Substitutions in a nanobody against a UvrD-like helicase domain protein

The target was a UvrD-like helicase C-terminal domain-containing protein from Actinomycetes: MIVDEAQELSPMAWRLLMRRCPSRSMTVVGDVAQTGDLAGTSSWGEVFEPYVGGRWRLAELRVNYRTPAEIMAVAAEVLAKIDPTLEPPRSVRQSGVEPWTRPLEPGLLTKLMREQEAEGKLGVIVPAGRLDELGGERSDLEGDVAVLTVKQAKGLEFDSVIVVDPDAIVAESPRGQNDLYVALTRATQRLGILTAG

The starting nanobody was: EVQLVESGGGVVQPGGSLRLSCAASGFTFLFYTMSWVRQAPGKGPEWVSSISFLSSTILYADSVKGRFTISRDNSKNTLYLQMNSLRPEDTALYYCAKETATRPGELDYSSQGTLVTVSS

Co-folded model of the target and the binder:
Amino acid sequence: MIVDEAQELSPMAWRLLMRRCPSRSMTVVGDVAQTGDLAGTSSWGEVFEPYVGGRWRLAELRVNYRTPAEIMAVAAEVLAKIDPTLEPPRSVRQSGVEPWTRPLEPGLLTKLMREQEAEGKLGVIVPAGRLDELGGERSDLEGDVAVLTVKQAKGLEFDSVIVVDPDAIVAESPRGQNDLYVALTRATQRLGILTAG
Amino acid sequence: EVQLVESGGGVVQPGGSLRLSCAASGFTFLFYTMSWVRQAPGKGPEWVSSISFLSSTILYADSVKGRFTISRDNSKNTLYLQMNSLRPEDTALYYCAKETATRPGELDYSSQGTLVTVSS
């Protein structure tokens, strides 16, 4: 049995999965730094102890082929706030594009979406409380642009990501730093931040 | 709420050194350009130095170039100013400030600052 995104599974989900795998022959894949859900897990040992005791092995993937070094530098700062004992994965590639930050102002997001819609998939990641408002700014676009929350963006990848109002993203959840880390790591080429504070 | 708390000021003789700190809270410090601003007695505010997020762009006023060094520690939400070769004209109340979205290009500082006095 192969279990992916395992950090998102509740204790109940684990009980159900273990009932369906009596042999305990499982490969479990996940990143505890990405869980923003209080029902998720922050330790693999805590998950596995009731079912297998110490009969498991950890293999850490310390090399990151997806997220370029420029973006990982930003994400590593957030990871340190989640758990300073975690080492960020080492990025093996560079995009050649520096992440940027700008204050949000009227019309700016729409302008940026129009400028970037032809450069591949764009993910505009917003606070949940602003999804209805900011989703309307997409309505006149023809390209691959999505306006979504962090929860909706989990497991997706975009060529470009714009994170809107990171202060509100952090404030909306007890695990808001994990949510911010997930948002930052959806980008494969370009990252921008629109600050609203 | 946004809070900026400066420390490290004091009295020092000309040619001396001080290191100022600014502890930040209430916002995601990482993503903001941060600045030092000073106000000498009876004068208006004077910009001293700015540092971008990730420290990729660092700017100094001509009056402090080569003597002052701005830095930041994003894991501690702290901004620093190392001041060397201090002169009497550096005497001022020093504030840290963040870039604000309300008026882009304006600095937001609402703190008490830290007093630096350079005198023989």
């Amino acid at each position: 049995m192969i279990v992916d995104e395992a950090q998102e599974l509740s204790p109940m989900a684990w009980r159900l999965l273990m009932r369906r795998c009596p042999s305990r022959s499982m490969t479990v894949v996940g990143d505890v730094a990405q869980t923003g859900d209080l029902a998720g897990t922050s330790s693999w040992g805590e998950v596995f102890e009731p079912y297998v005791g110490g009969r498991w092995r950890l293999a850490e993937l310390r090399v990151n082929y997806r997220t370029p070094a420029e973006i990982m530098a930003v994400a590593a700062e957030v990871l340190a706030k989640i758990d300073p004992t975690l080492e960020p994965p080492r990025s093996v590639r560079q995009s050649g594009v520096e992440p940027w930050t700008r204050p949000l102002e009227p019309g700016l997001l729409t302008k940026l979406m129009r400028e970037q819609e032809a450069e591949g998939k764009l993910g505009v990641i917003v606070p949940a409380g602003r999804l209805d408002e900011l989703g309307g700014e997409r309505s006149d676009l023809e390209g691959d642009v999505a306006v979504l929350t962090v929860k909706q963006a989990k497991g997706l990848e975009f060529d470009s990501v714009i994170v809107v109002d990171p202060d509100a993203i952090v404030a909306e959840s007890p695990r808001g730093q994990n949510d911010l880390y997930v948002a930052l790591t959806r980008a494969t080429q370009r990252l921008g931040i629109l600050t609203a504070g | 709420e946004v809070q900026l708390v400066e420390s490290g000021g004091g009295v020092v003789q000309p040619g001396g050194s001080l290191r100022l700190s600014c502890a930040a809270s209430g916002f995601t410090f990482l993503f903001y350009t941060m600045s030092w601003v000073r106000q000498a007695p009876g004068k208006g505010p004077e910009w001293v130095s700015s540092i971008s997020f990730l420290s990729s762009t660092i700017l100094y006023a001509d009056s402090v170039k080569g003597r002052f060094t701005i830095s930041r520690d994003n894991s501690k939400n702290t901004l620093y100013l190392q001041m060397n070769s201090l002169r009497p004209e550096d005497t001022a109340l020093y504030y840290c400030a963040k870039e604000t979205a309300t008026r882009p290009g304006e600095l937001d500082y609402s703190s008490q600052g830290t007093l630096v006095t350079v005198s023989s």

Every structure and every change in binding was predicted computationally, not measured. Residues are numbered sequentially along each chain, without an antibody scheme.

The site on the target combined helix residues, including Val74, Glu77, Pro166 and Asp167, with strand residues Trp100, Thr101, Pro103, Ile193 and Thr195 and nearby loops. Each variant was made from, and compared with, the parent sequence, meaning the best design up to that point. Substituted residues always belong to the nanobody, and their contact partners to the target.

The first variant was L54W+E99Y. Leu54 had rested against Val74, and Glu99 against Pro103. The pair ranked far worse than the starting sequence, and the complex could not be modelled reliably. Either aromatic ring may have been too bulky, but their effects were not separated.

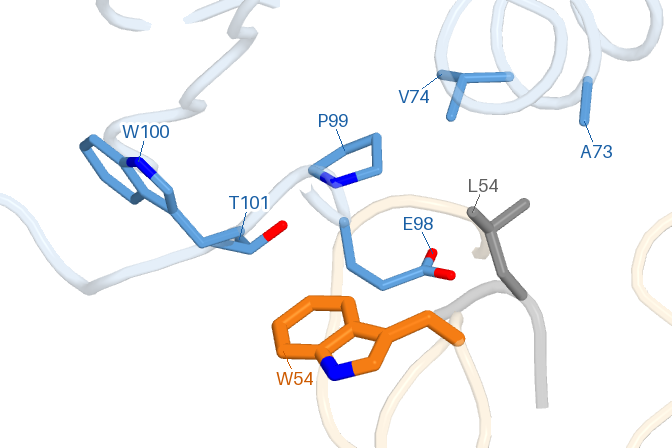
L54W is shown near target Ala73, Val74 and Pro99, with the old side chain gray, the new one orange and target residues blue. The close-ups each come from a single predicted structure, whose polar contacts are dashed; the text counts only contacts that most of the models share.

F31S+F53H replaced two phenylalanines. Phe31 had touched a hydrophobic patch of Val74, Pro166, Leu180, Leu184 and Ile193, with a backbone hydrogen bond to Thr101, while Phe53 lay along Pro99, Trp100 and Thr101. Predicted binding was much weaker, with no dependable placement. Putting polar groups against largely nonpolar surfaces was a plausible cause.

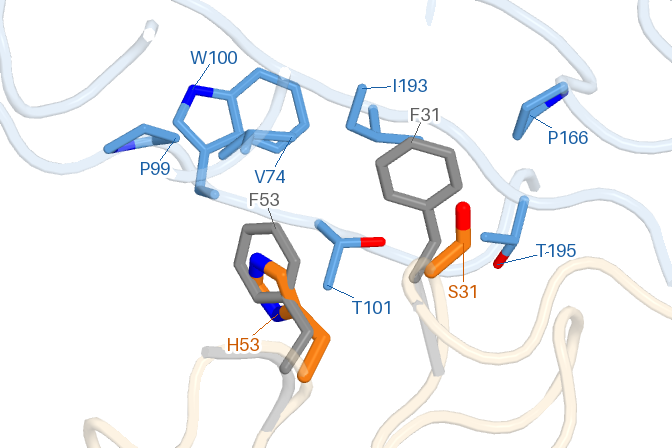
F31S+F53H is overlaid on the parent pose beside target Val74, Trp100 and Ile193.

F31L changed only the residue facing that hydrophobic patch. It underperformed in silico, and its binding mode was uncertain. Hydrophobic character alone was apparently not enough at this position.

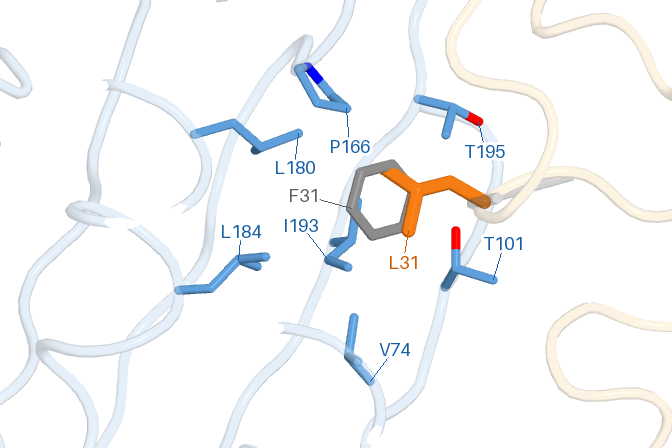
F31L is shown among target Val74, Pro166, Leu180 and Ile193.

Next came A101F. Nanobody Ala101 had contacted Pro103 and Ala196 and shared a backbone hydrogen bond with Gly197. The substitution was predicted to be neutral and was not kept. The ring found no stable partner, and some contacts of nanobody Tyr32 and Pro104 disappeared. The contacts did not explain why these losses cost so little.

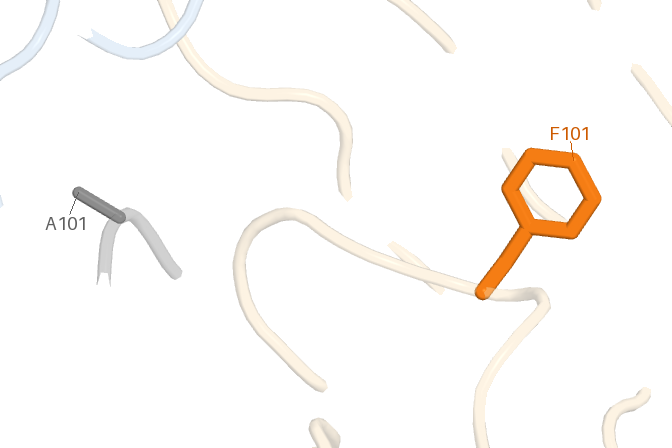
A101F is shown with the parent overlaid on the new pose and no target residue close enough to draw.

F53M exchanged the ring lying along Pro99, Trp100 and Thr101 for a flexible thioether chain. The calculation favored it, and it became the parent sequence. Met53 kept the same partners, while nanobody Leu54 additionally reached Ala73. An unbranched chain may have followed this surface more closely and let its neighbor settle against the helix.

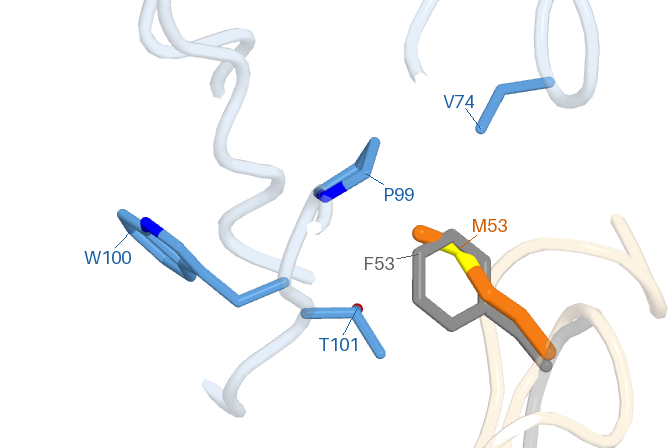
F53M is shown beside target Pro99, Trp100 and Thr101.

L30F altered the leucine that leaned on Glu77. The variant ranked far worse and could not be placed with confidence. The rigid ring may have fitted poorly against the helix.

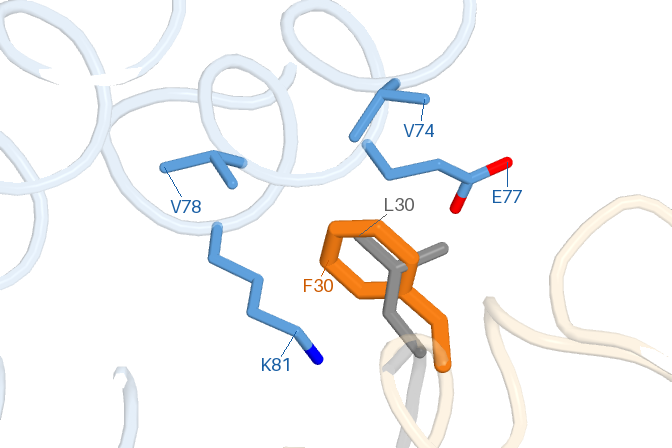
L30F is shown near target Val74, Glu77, Val78 and Lys81.

L30H offered the same glutamate a possible hydrogen-bond partner. It was predicted to be strongly deleterious, again without a trustworthy complex. Taken together, the two variants suggested that an aliphatic chain suited the spot better than a ring. Even a charged residue such as glutamate has methylene groups that a leucine can cover.

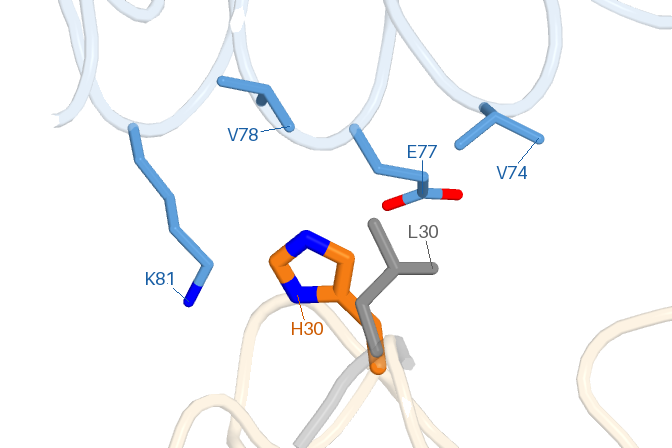
L30H is overlaid on the parent pose near target Glu77 and Lys81.

P104Y replaced a proline that, in this parent, sat against Glu105. Predicted binding was far weaker, and the arrangement of the chains was unresolved. Because proline restricts the backbone, its loss may have loosened the nanobody loop, although tyrosine's bulk could also have mattered.

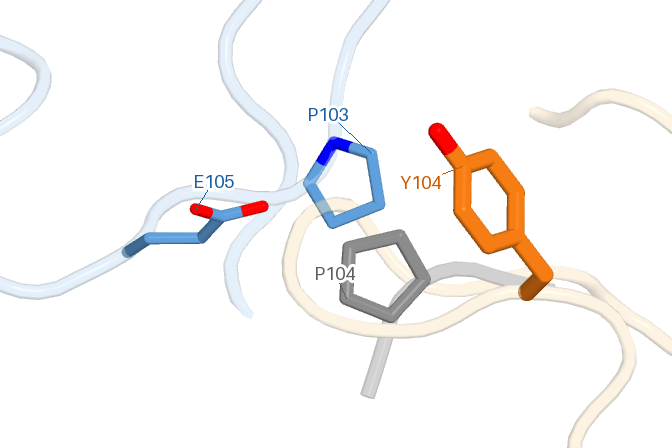
P104Y is overlaid on the parent pose beside target Pro103 and Glu105.

S56R put a positive charge where serine had hydrogen-bonded to Glu98. The ranking was essentially unchanged, so serine stayed. Arg56 did form a salt bridge with Glu98, but the cost of desolvating the charges and ordering a long side chain may have cancelled the gain.

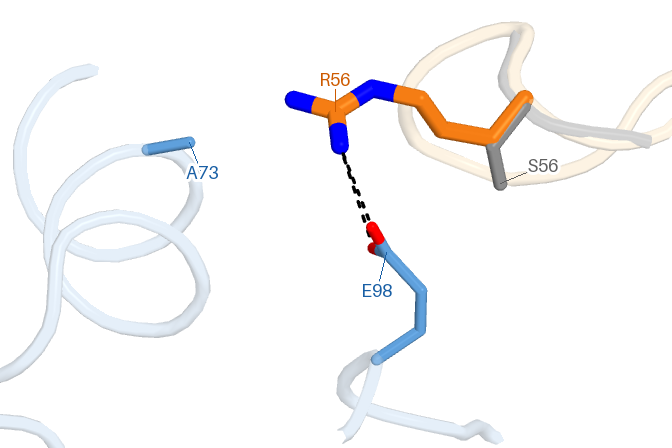
S56R is shown with target Ala73 and Glu98.

T28V swapped a hydroxyl for a methyl group. Thr28 had hydrogen-bonded to Asp167 through both its backbone and its side chain. The variant outperformed the parent sequence in silico by a wide margin and was carried forward with F53M. Val28 kept the backbone bond and nestled against Asp167 and Val170. The added nonpolar contact was probably worth more than a hydrogen bond that water could also supply.

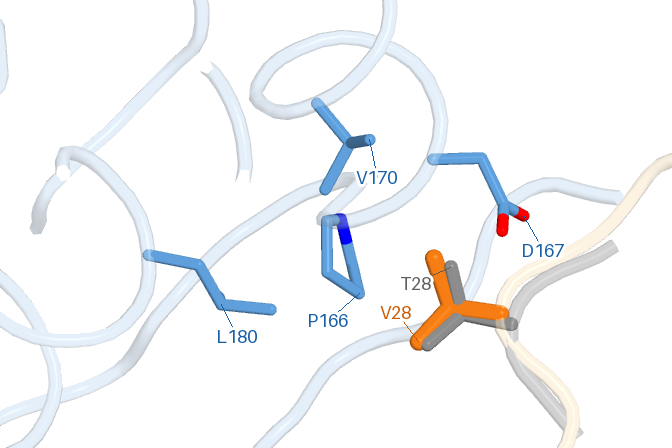
T28V is shown beside target Pro166, Asp167 and Val170.

T100E changed a threonine that only grazed Pro103 and Gly197. It was strongly disfavored by the calculation. Glu100 made no lasting contact, nanobody Tyr32 lost its packing with Asp167 and its bond to Gly197, and Met53 parted from Thr101. Repulsion from Asp167 or the target's chain end may have disturbed these neighbors.

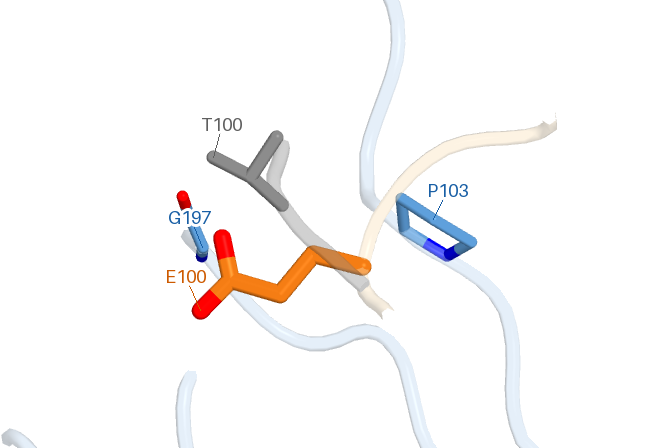
T100E is shown near target Pro103 and Gly197.

M53L introduced a branch into the side chain lining Pro99, Trp100 and Thr101. It ranked far worse. The nanobody shifted, leaving Leu53 in only glancing contact with Val74, Pro99 and Thr101. Leucine probably lacked the reach that both methionine and phenylalanine had provided.

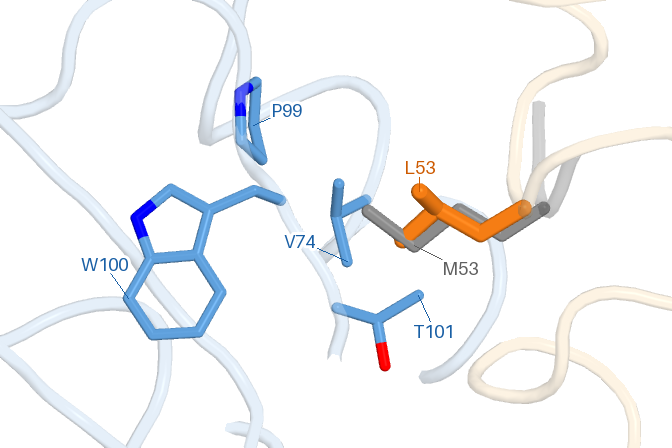
M53L is shown with target Val74, Pro99, Trp100 and Thr101.

F31M placed a flexible chain on the hydrophobic patch that Phe31 covered. Predicted binding was much weaker. Met31 retained the backbone bond to Thr101 and touched Pro166, Leu180, Leu184 and Ile193, but Val74 was lost and the nanobody moved. As with leucine, shape seemed to matter more than hydrophobicity alone.

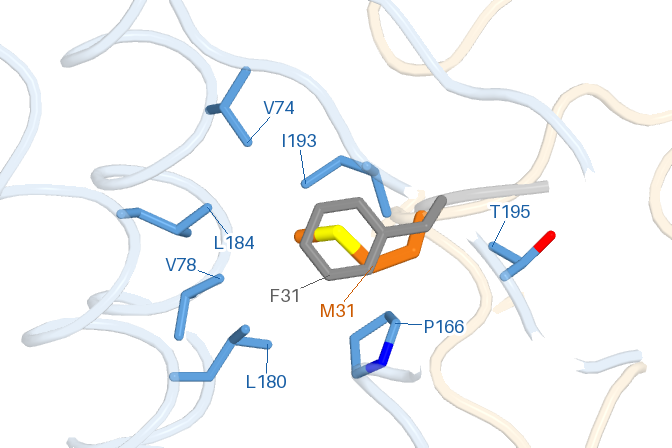
F31M is shown among target Val74, Pro166, Leu180 and Leu184.

L54V shortened the residue resting on Ala73 and Val74. The variant underperformed badly in silico and gave no reliable binding geometry. Valine may have been too short to reach the helix.

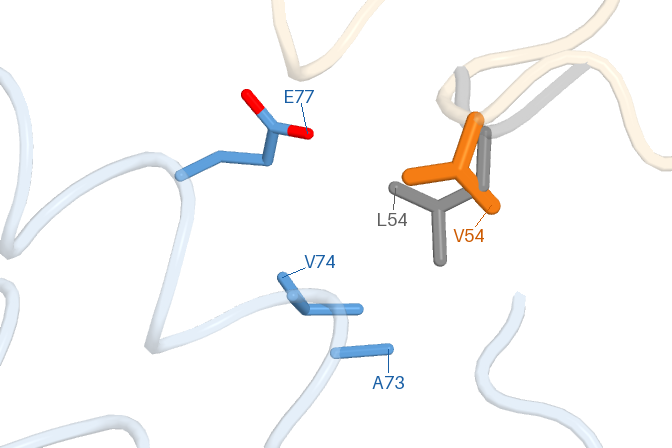
L54V is overlaid on the parent pose near target Ala73, Val74 and Glu77.

F27L+F31V made two aromatic residues smaller. Phe27 had only brushed Asp167, whereas Phe31 still occupied the hydrophobic patch. The pair was predicted to be beneficial and became the parent sequence. Leu27 remained marginal. Val31 kept the backbone bond to Thr101 and contacted Pro166, Ile193 and Thr195, giving up Val74, Leu180 and Leu184. Elsewhere in the nanobody, Met53 gained Val74 and Ile193, Pro104 regained Glu105, and Tyr32 lost its bond to Gly197. Compact valine may have left room for Met53 to share the patch in a way that longer chains could not. Neither substitution was tried alone, however, so the credit belonged to the pair.

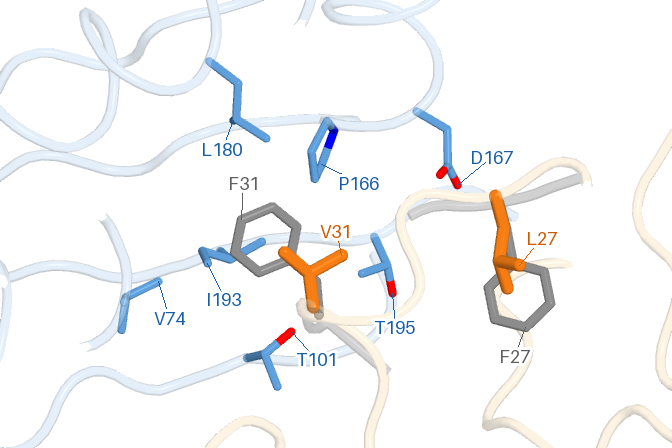
F27L+F31V is shown with target Val74, Pro166, Asp167, Ile193 and Thr195.

Y32S removed a ring that lay against Asp167 and Thr195, from a residue that also hydrogen-bonded to Asp167. The calculation heavily disfavored it and yielded no convincing complex. Serine retained a hydroxyl but presumably could not match tyrosine's reach or surface.

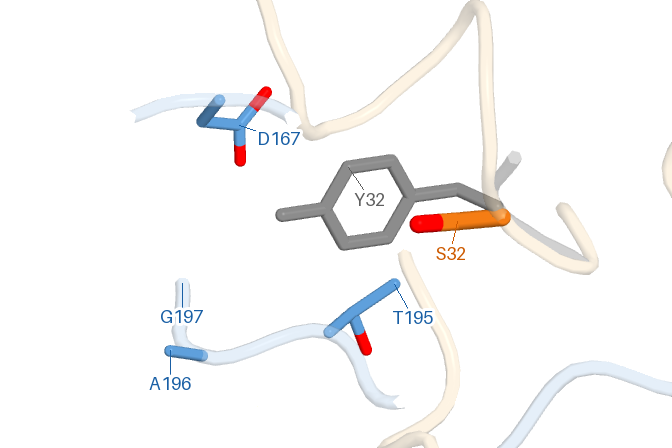
Y32S is overlaid on the parent pose beside target Asp167 and Thr195.

Y32H+K98S changed that tyrosine along with Lys98, which had hydrogen-bonded to the backbone of Gly197. The variant ranked far worse. His32 still bonded to Asp167 and touched Thr195, but Ser98 had no consistent partner. Although nanobody Ala101 picked up Pro103, Val31 lost Thr195 and Met53 lost Val74 and Trp100. The disturbance seemed to spread across the interface, and either substitution could have started it.

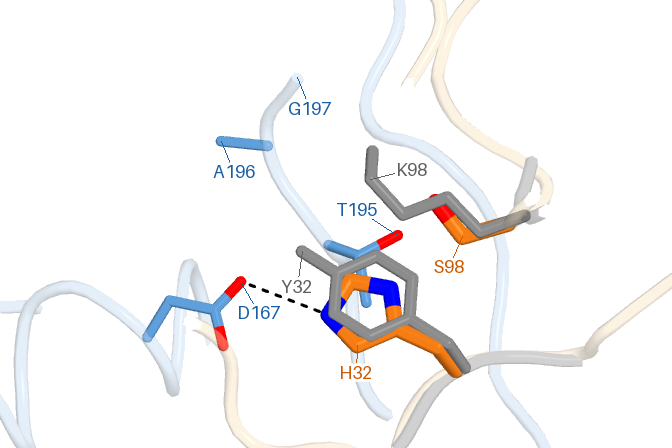
Y32H+K98S is shown with target Asp167, Thr195 and Gly197.

The best design overall carried F27L+T28V+F31V+F53M. It ranked far better than the start and had a confidently predicted interface. Its sequence was: EVQLVESGGGVVQPGGSLRLSCAASGLVFLVYTMSWVRQAPGKGPEWVSSISMLSSTILYADSVKGRFTISRDNSKNTLYLQMNSLRPEDTALYYCAKETATRPGELDYSSQGTLVTVSS

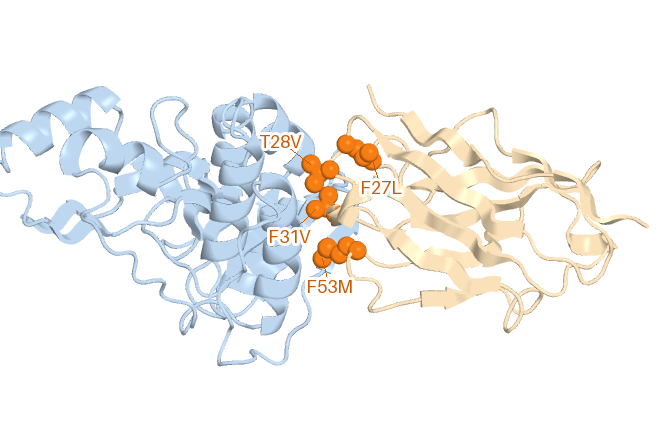
The final complex is shown with the target pale blue, the nanobody pale orange and side chains that differ from the start as orange spheres.

Against this target, the predictions favored closely fitted nonpolar side chains surrounded by hydrogen bonds. On the nanobody, that meant valine at 28 beside target Asp167 and Val170, leucines at 30 and 54 against the helix bearing Val74 and Glu77, and a long, flexible methionine at 53 along Pro99 to Thr101. Position 31 needed a particular hydrophobic shape: phenylalanine served, and valine ranked better when paired with Leu27, but leucine and methionine were disfavored. The calculations also supported keeping Tyr32 against Asp167 and Pro104 against Glu105. The best design retained hydrogen bonds from Ser56 to Glu98, from Asn74 and Asn77 to Lys81, and from Lys98 and Ala101 to Gly197.

The predictions argued against rings at nanobody position 30, shorter branched chains at 53 or 54, serine at 32, glutamate at 100 and tyrosine at 104. A salt bridge at 56 or extra bulk at 101 brought no predicted advantage.